Scientist: The target is the cysteine-rich VLP domain-containing protein from Eubacteriales: MTKPICKRCLLRELDGTYFQSIYEYIQNLPEELKADPETYAARLAKCRACDHLVNGMCELCGCFVEVRAAKKKQRCAQSAEIW

The starting nanobody, numbered sequentially along its chain, is: QVQLVESGGGSVQAGGSLRLSCAASGSSGSLLYMGWYRQAPGKQRELVAAIVLEYLTDYADFVKGRFTISRDNAKNTVYLQMNSLKPEDTAVYYCKAMTPSSSKSSYLYSYWGQGTQVTVSS

Computed backbone of the complex, before any changes:
């Protein structure tokens, strides 16, 4: 059985076991480095709708969007005006 | 259109517990963000606790481990378990939800509930 490419999936939807270790990393980010929860939700909504999302990863930066979006000082790899 | 209905508020003595519920209806999909806010008389509304998707939780510093946010995705309902309540927790508690109009939309719509009163007497 071949695994199809998912362009609107986050890592959690593709590999829940691997996501658990990433989830713990995100949860344990120091507060001064972590985006507030409304900002995180807004960034994830944009990444989930983006044509560059492939299997939970942004093809422009090579990062899982769930990780990158959680970091306060990070910006979208395509454009800082997006997020 | 999403409608939010809070319940579970009331009066308790300091040290007591309450469990707030917020049921969402009218959503065509999973809510990206659900959170609890509170507003005391003469103060600005402030975040208490939030859950993003079904996993990432965040708490205001004043919570100090006393409150727990949780979510039942099947019922589109978020809960706030409040333990060790203090008089300074007295406020109207509001539920907020944020969701896109579709899986293809990047715009998040925000919805607020009407609020539920929590009163903690010393």
């Amino acid at each position: 059985m071949t695994k199809p490419i998912c362009k609107r999936c986050l890592l959690r939807e593709l590999d829940g076991t691997y996501f658990q270790s990433i989830y713990e990393y995100i949860q344990n980010l120091p507060e001064e480095l972590k985006a507030d929860p409304e900002t995180y939700a807004a960034r994830l909504a944009k990444c989930r709708a983006c044509d560059h999302l492939v299997n939970g990863m942004c093809e422009l930066c090579g990062c899982f969007v769930e990780v990158r979006a959680a970091k306060k000082k990070q910006r979208c790899a395509q454009s800082a005006e997006i997020w | 259109q999403v409608q939010l209905v809070e319940s579970g508020g009331g009066s308790v003595q300091a040290g007591g517990s309450l469990r707030l519920s917020c049921a969402a209806s009218g959503s065509s999909g999973s809510l990206l963000y659900m959170g609890w806010y509170r507003q005391a008389p003469g103060k600005q509304r402030e975040l208490v606790a939030a859950i993003v998707l079904e996993y990432l939780t965040d708490y205001a510093d004043f919570v100090k481990g006393r409150f727990t946010i949780s979510r039942d995705n099947a019922k589109n309902t978020v809960y706030l378990q409040m333990n060790s309540l203090k008089p300074e927790d007295t406020a109207v508690y509001y539920c907020k939800a944020m969701t896109p109009s579709s899986s293809k939309s990047s715009y998040l719509y925000s919805y607020w509930g009407q609020g539920t009163q929590v009163t903690v007497s010393s």

Colleague: Every structure here is modelled, and every statement about binding is a prediction from those models rather than a measurement.

Scientist: What does L56I do in the binder's CDR2?

Colleague: Predicted affinity is higher, and this variant becomes the baseline. Leu56 lies against the target's Ile26, Gln27 and Tyr40, while isoleucine keeps Ile26 and Tyr40 and lets go of Gln27. Nearby, the binder's Leu53 now touches the target's Glu66, and the binder's Tyr55 hydrogen-bonds to it. Branching closer to the backbone may help the loop settle.

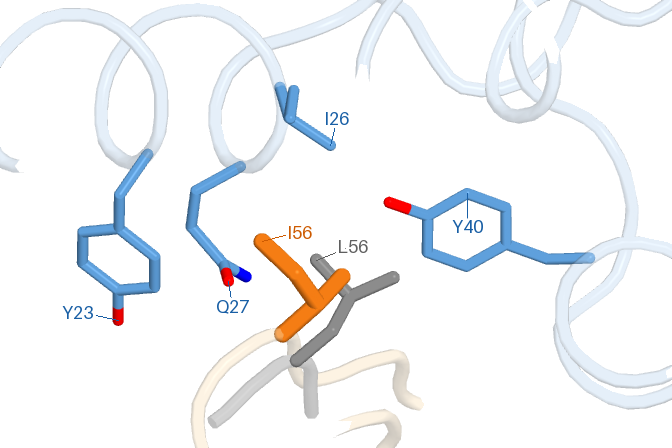
L56I beside target Tyr23, Ile26, Gln27 and Tyr40, with the old side chain gray, the new one orange and target residues blue. Only one of the repeated predictions is pictured each time, with dashes for its possible hydrogen bonds; the description keeps to bonds found in a majority of the models.

Scientist: And L108F, in CDR3?

Colleague: Predicted affinity is far lower. Leu108 covers the target's Ala41, Ala42 and Ala45, and with phenylalanine there is no reliable model of the complex. Those alanines form a shallow helical surface, where a rigid ring may be too bulky for close approach.

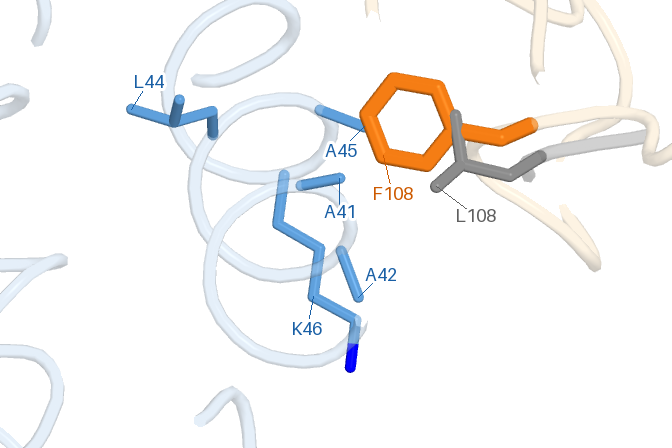
L108F laid onto the baseline pose, with target Ala41, Ala42, Leu44, Ala45 and Lys46.

Scientist: What about L108N at the same position?

Colleague: This also lowers predicted affinity sharply. Asparagine makes no lasting contact with the alanine patch. The binder's Leu32, Leu53 and Tyr55 also lose the target's Ala41, Leu10 and Tyr23, respectively. Taken with phenylalanine, this suggests the position needs a nonpolar side chain of moderate size.

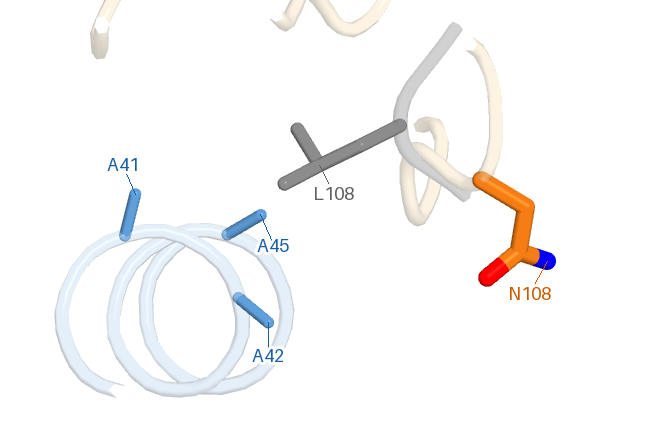
L108N with target Ala41, Ala42 and Ala45.

Scientist: How does V52W in CDR2 fare?

Colleague: Its predicted affinity is much lower. Val52 nestles among the target's Pro37, Tyr40 and Ala41, whereas the tryptophan variant cannot be placed with confidence. A space that suits valine probably has no room for an indole ring.

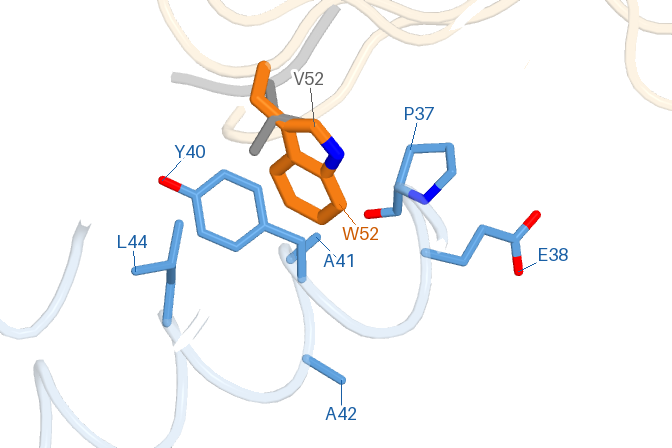
V52W laid onto the baseline pose, with target residues including Pro37, Tyr40 and Ala41.

Scientist: What happens with D58E, also in CDR2?

Colleague: Predicted affinity falls a long way. Asp58 rests on the target's Pro37, near the similarly charged Glu31. Glutamate keeps Pro37 and reaches the target's Lys34 for a salt bridge, but contacts shift elsewhere. The binder's Ile56 and Thr57 gain the target's Phe19 and Tyr23, while its Leu32 loses Ala41, its Leu53 loses Leu10 and Glu66, and its Asp61 comes near Glu31. That rearrangement may cost more than the salt bridge earns.

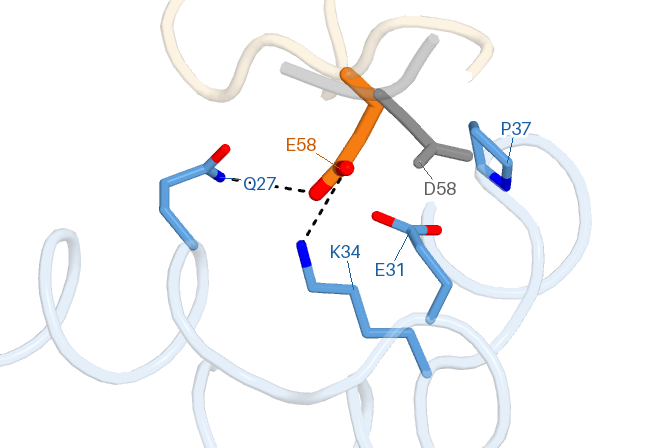
D58E with target Gln27, Glu31, Lys34 and Pro37.

Scientist: And M98R, in CDR3?

Colleague: The variant has far lower predicted affinity. Met98 lies against the target's Glu38. Arginine could in principle pair with that acid, yet no dependable binding pose emerges. It may be hard to fit another positive charge near the binder's Lys96, which already pairs with Glu38.

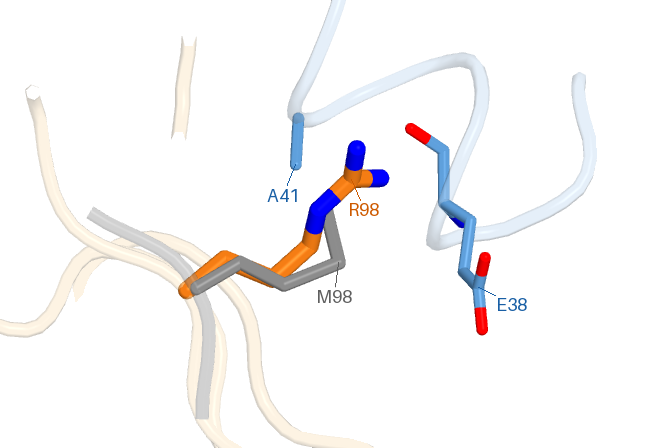
M98R laid onto the baseline pose, with target Glu38 and Ala41.

Scientist: Further along CDR3, what does S105N do?

Colleague: It lowers predicted affinity greatly. Ser105 only grazes the target's Ala45 and Ala49, but with asparagine the binder's placement becomes uncertain. The contacts don't explain so large an effect.

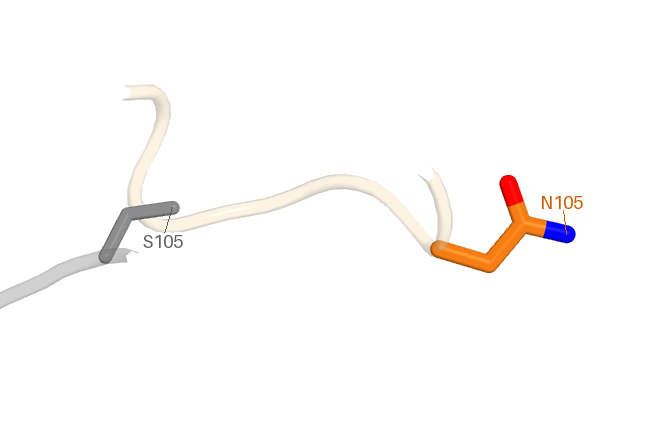
S105N laid onto the baseline pose, with no target residue near enough to draw.

Scientist: What about K96E, at the base of CDR3?

Colleague: Predicted affinity is much lower. Lys96 forms a salt bridge with the target's Glu38, and the variant has no convincing docked arrangement. Reversing the charge likely turns attraction into repulsion.

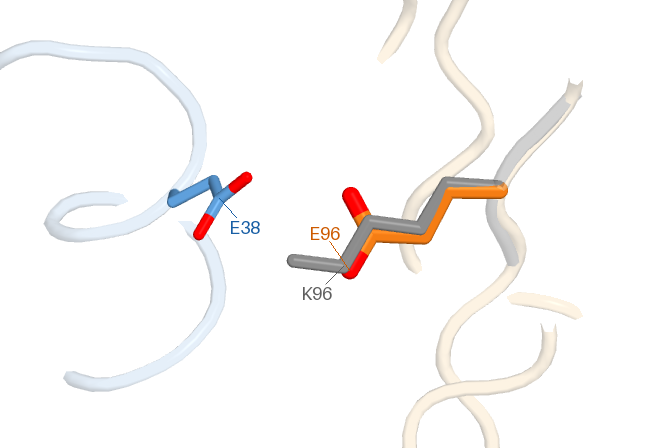
K96E laid onto the baseline pose, with target Glu38.

Scientist: How about Y33S, in CDR1?

Colleague: That brings a large drop in predicted affinity. Tyr33 spreads across the target's Pro37, Glu38 and Ala41, and with serine the complex cannot be modelled reliably. Serine retains a hydroxyl but presumably cannot replace the ring's broad surface.

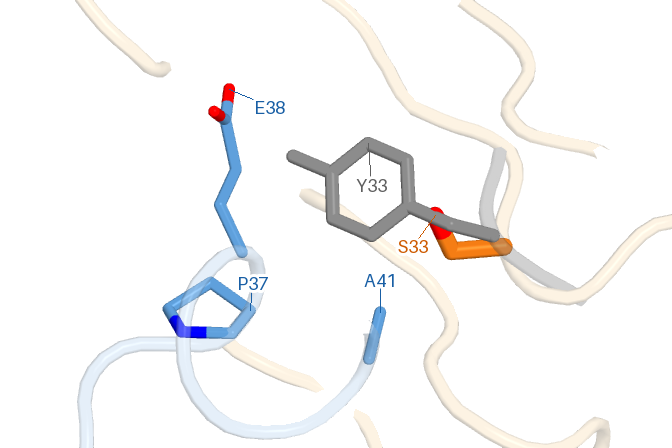
Y33S laid onto the baseline pose, with target Pro37, Glu38 and Ala41.

Scientist: Back in CDR3, what does M98N give?

Colleague: Far lower predicted affinity. Where methionine leans on the target's Glu38, the shorter, polar asparagine yields no trustworthy pose. Since arginine fares similarly, this position seems to need nonpolar packing even beside an acid.

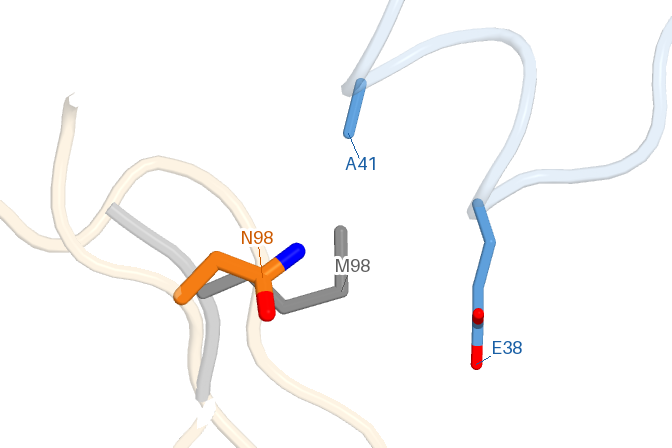
M98N laid onto the baseline pose, with target Glu38 and Ala41.

Scientist: And P100T, in the same loop?

Colleague: Predicted affinity is higher, so the baseline now carries L56I/P100T. Pro100 has no consistent contact, whereas threonine hydrogen-bonds to the target's Arg48. The binder's Leu32 trades the target's Ala41 for Arg48, and its Leu53 and Lys104 pick up the target's Arg12 and Arg8, though its Tyr55 loses the bond to Glu66. Both the new hydrogen bond and release from proline's rigid backbone may contribute.

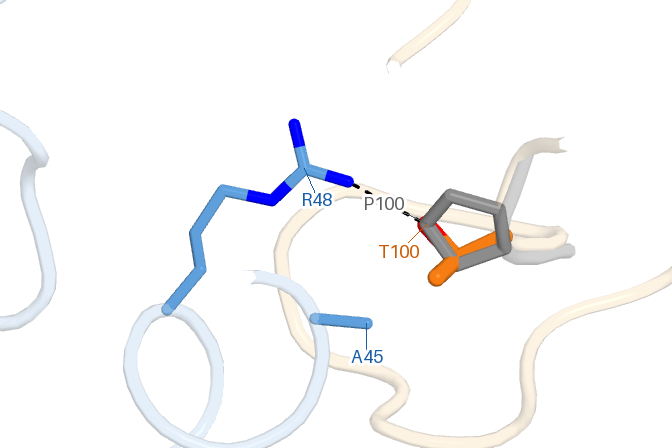
P100T with target Ala45 and Arg48.

Scientist: What does S103K do in CDR3?

Colleague: Predicted affinity is about the same, and the edit is not kept. Ser103 just brushes the target's Glu13, Arg48 and Ala49. Lysine forms a salt bridge with Glu13, hydrogen-bonds to the target's Arg8 backbone and lies along Arg48. However, the binder's Leu53 loses Arg12 and its Leu108 loses Ala45, which may cancel the gains.

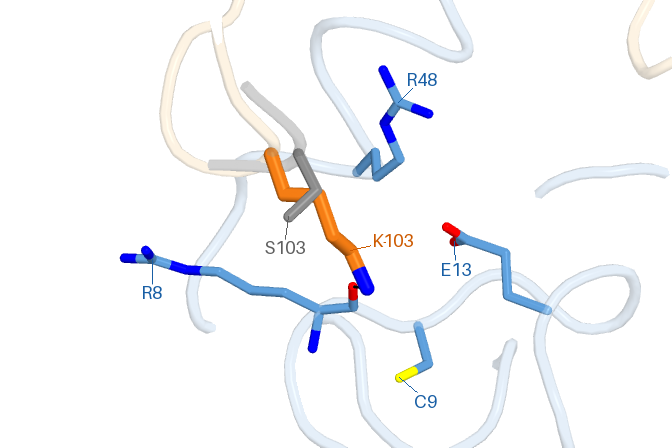
S103K with target Arg8, Cys9, Glu13 and Arg48.

Scientist: And D58S, in CDR2?

Colleague: There is little change in predicted affinity, so Asp58 stays. Serine still touches the target's Pro37 and removes the negative charge near Glu31. Any relief may be offset as the binder's Leu53, Lys104 and Leu108 lose their packing against the target's Arg12, Arg8 and Ala45. Compared with glutamate, a short side chain seems easier to accommodate here.

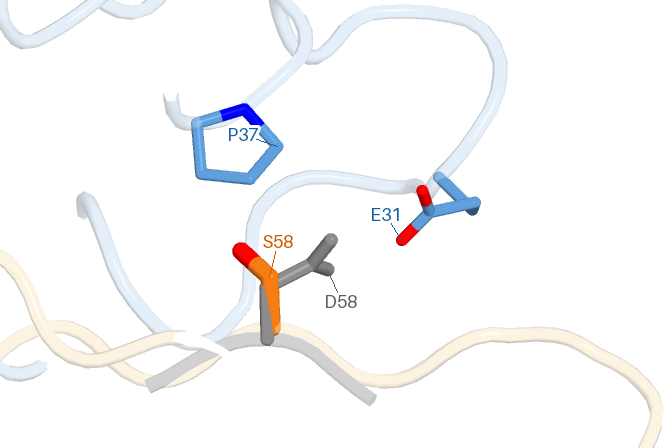
D58S with target Glu31 and Pro37.

Scientist: How does S106A in CDR3 compare?

Colleague: Predicted affinity holds level, and the baseline stands. Serine and alanine both sit against the target's Lys46, with no contacts changing elsewhere, so the hydroxyl appears dispensable.

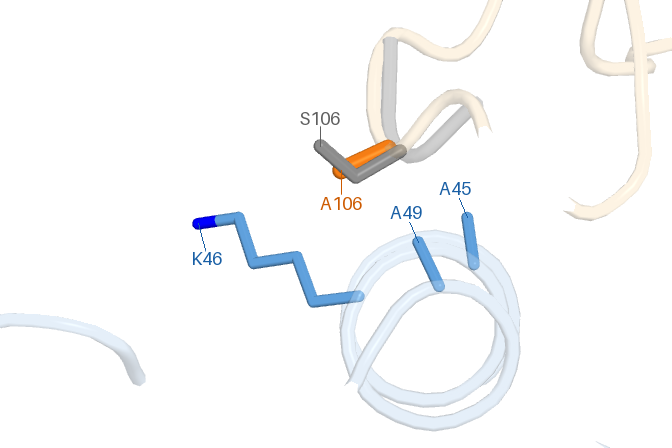
S106A with target Ala45, Lys46 and Ala49.

Scientist: What about S103R?

Colleague: It leaves predicted affinity essentially unchanged, and Ser103 is retained. Like lysine, arginine replaces serine's glancing contacts with a salt bridge to the target's Glu13 and a hydrogen bond to the Arg8 backbone. It also lies against the target's Arg48, bringing like charges together, and the binder's Leu108 loses Ala45. Gains and costs plausibly balance.

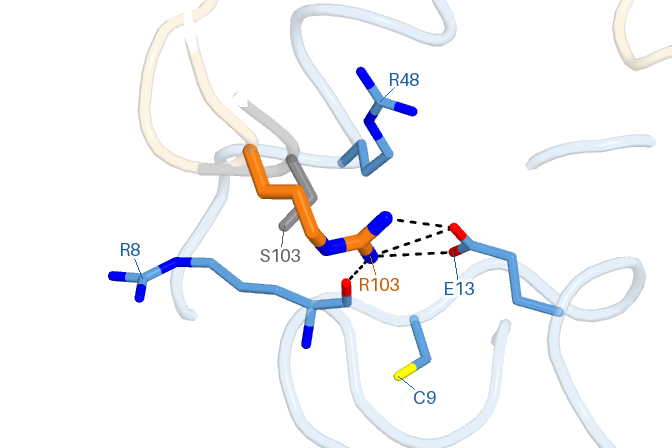
S103R with target Arg8, Cys9, Glu13 and Arg48.

Scientist: And M98L?

Colleague: Predicted affinity is comparable, so Met98 remains. Leucine preserves the contact with the target's Glu38. Elsewhere, the binder's Glu54 gains packing against the target's Arg12, while its Leu47 loses Pro37. Set against arginine and asparagine, this supports a preference for a hydrophobic side chain.

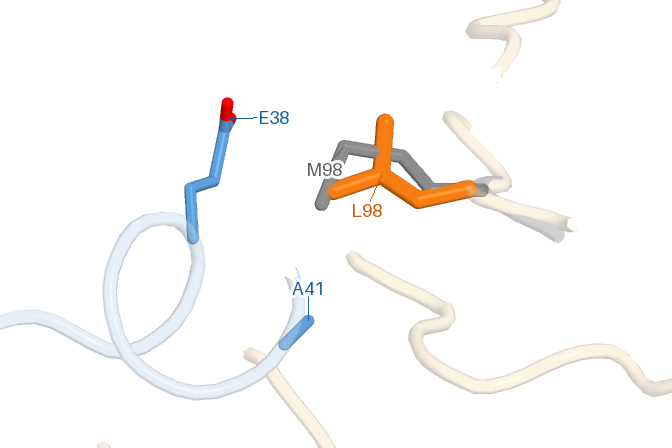
M98L with target Glu38 and Ala41.

Scientist: What does A50I do in CDR2?

Colleague: Predicted affinity is far lower. Isoleucine touches the target's Pro37 as alanine does, but the binder's Leu47 and Asp58 both lose that proline, and its Leu32 loses the target's Arg48. The added bulk probably wedges the surfaces apart.

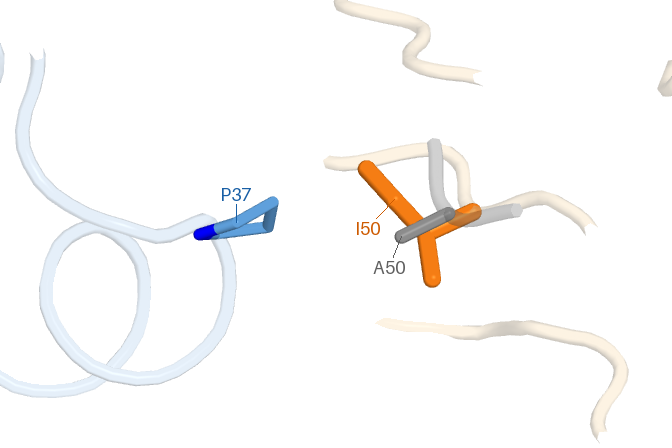
A50I with target Pro37.

Scientist: Which design is best overall?

Colleague: L56I/P100T, with much higher predicted affinity than the start and a moderately confident modelled interface. Its sequence is: QVQLVESGGGSVQAGGSLRLSCAASGSSGSLLYMGWYRQAPGKQRELVAAIVLEYITDYADFVKGRFTISRDNAKNTVYLQMNSLKPEDTAVYYCKAMTTSSSKSSYLYSYWGQGTQVTVSS

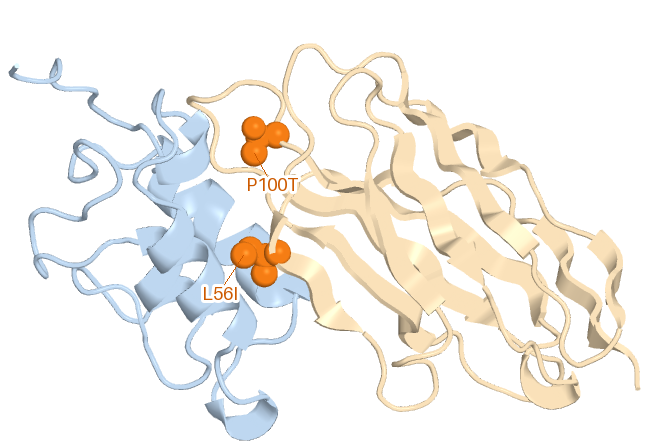
The final complex, with the target pale blue, the binder pale orange and the L56I/P100T side chains as orange spheres.

Scientist: So what does this target want from a binder?

Colleague: The predictions favor a close fit along the target helix from Pro37 to Arg48. On the binder, that means a broad ring at Tyr33, small side chains at Ala50 and Val52, methionine or leucine at 98, and leucine at 108 over the alanine patch. Lys96 supplies a positive partner for the target's Glu38, which also hydrogen-bonds to the binder's framework Tyr37. The predicted gains come from isoleucine at 56, against the target's Tyr23, Ile26 and Tyr40, and from threonine at 100, bonding to its Arg48.

The predictions disfavor extra bulk at binder positions 50, 52 and 108, polar residues at 98 and 108, serine at 33, glutamate at 58 or 96, and asparagine at 105. They tolerate the edits tried at 103 and 106 without rewarding them. An added salt bridge is not enough to raise predicted affinity in these variants, so each new contact needs weighing against the packing lost elsewhere.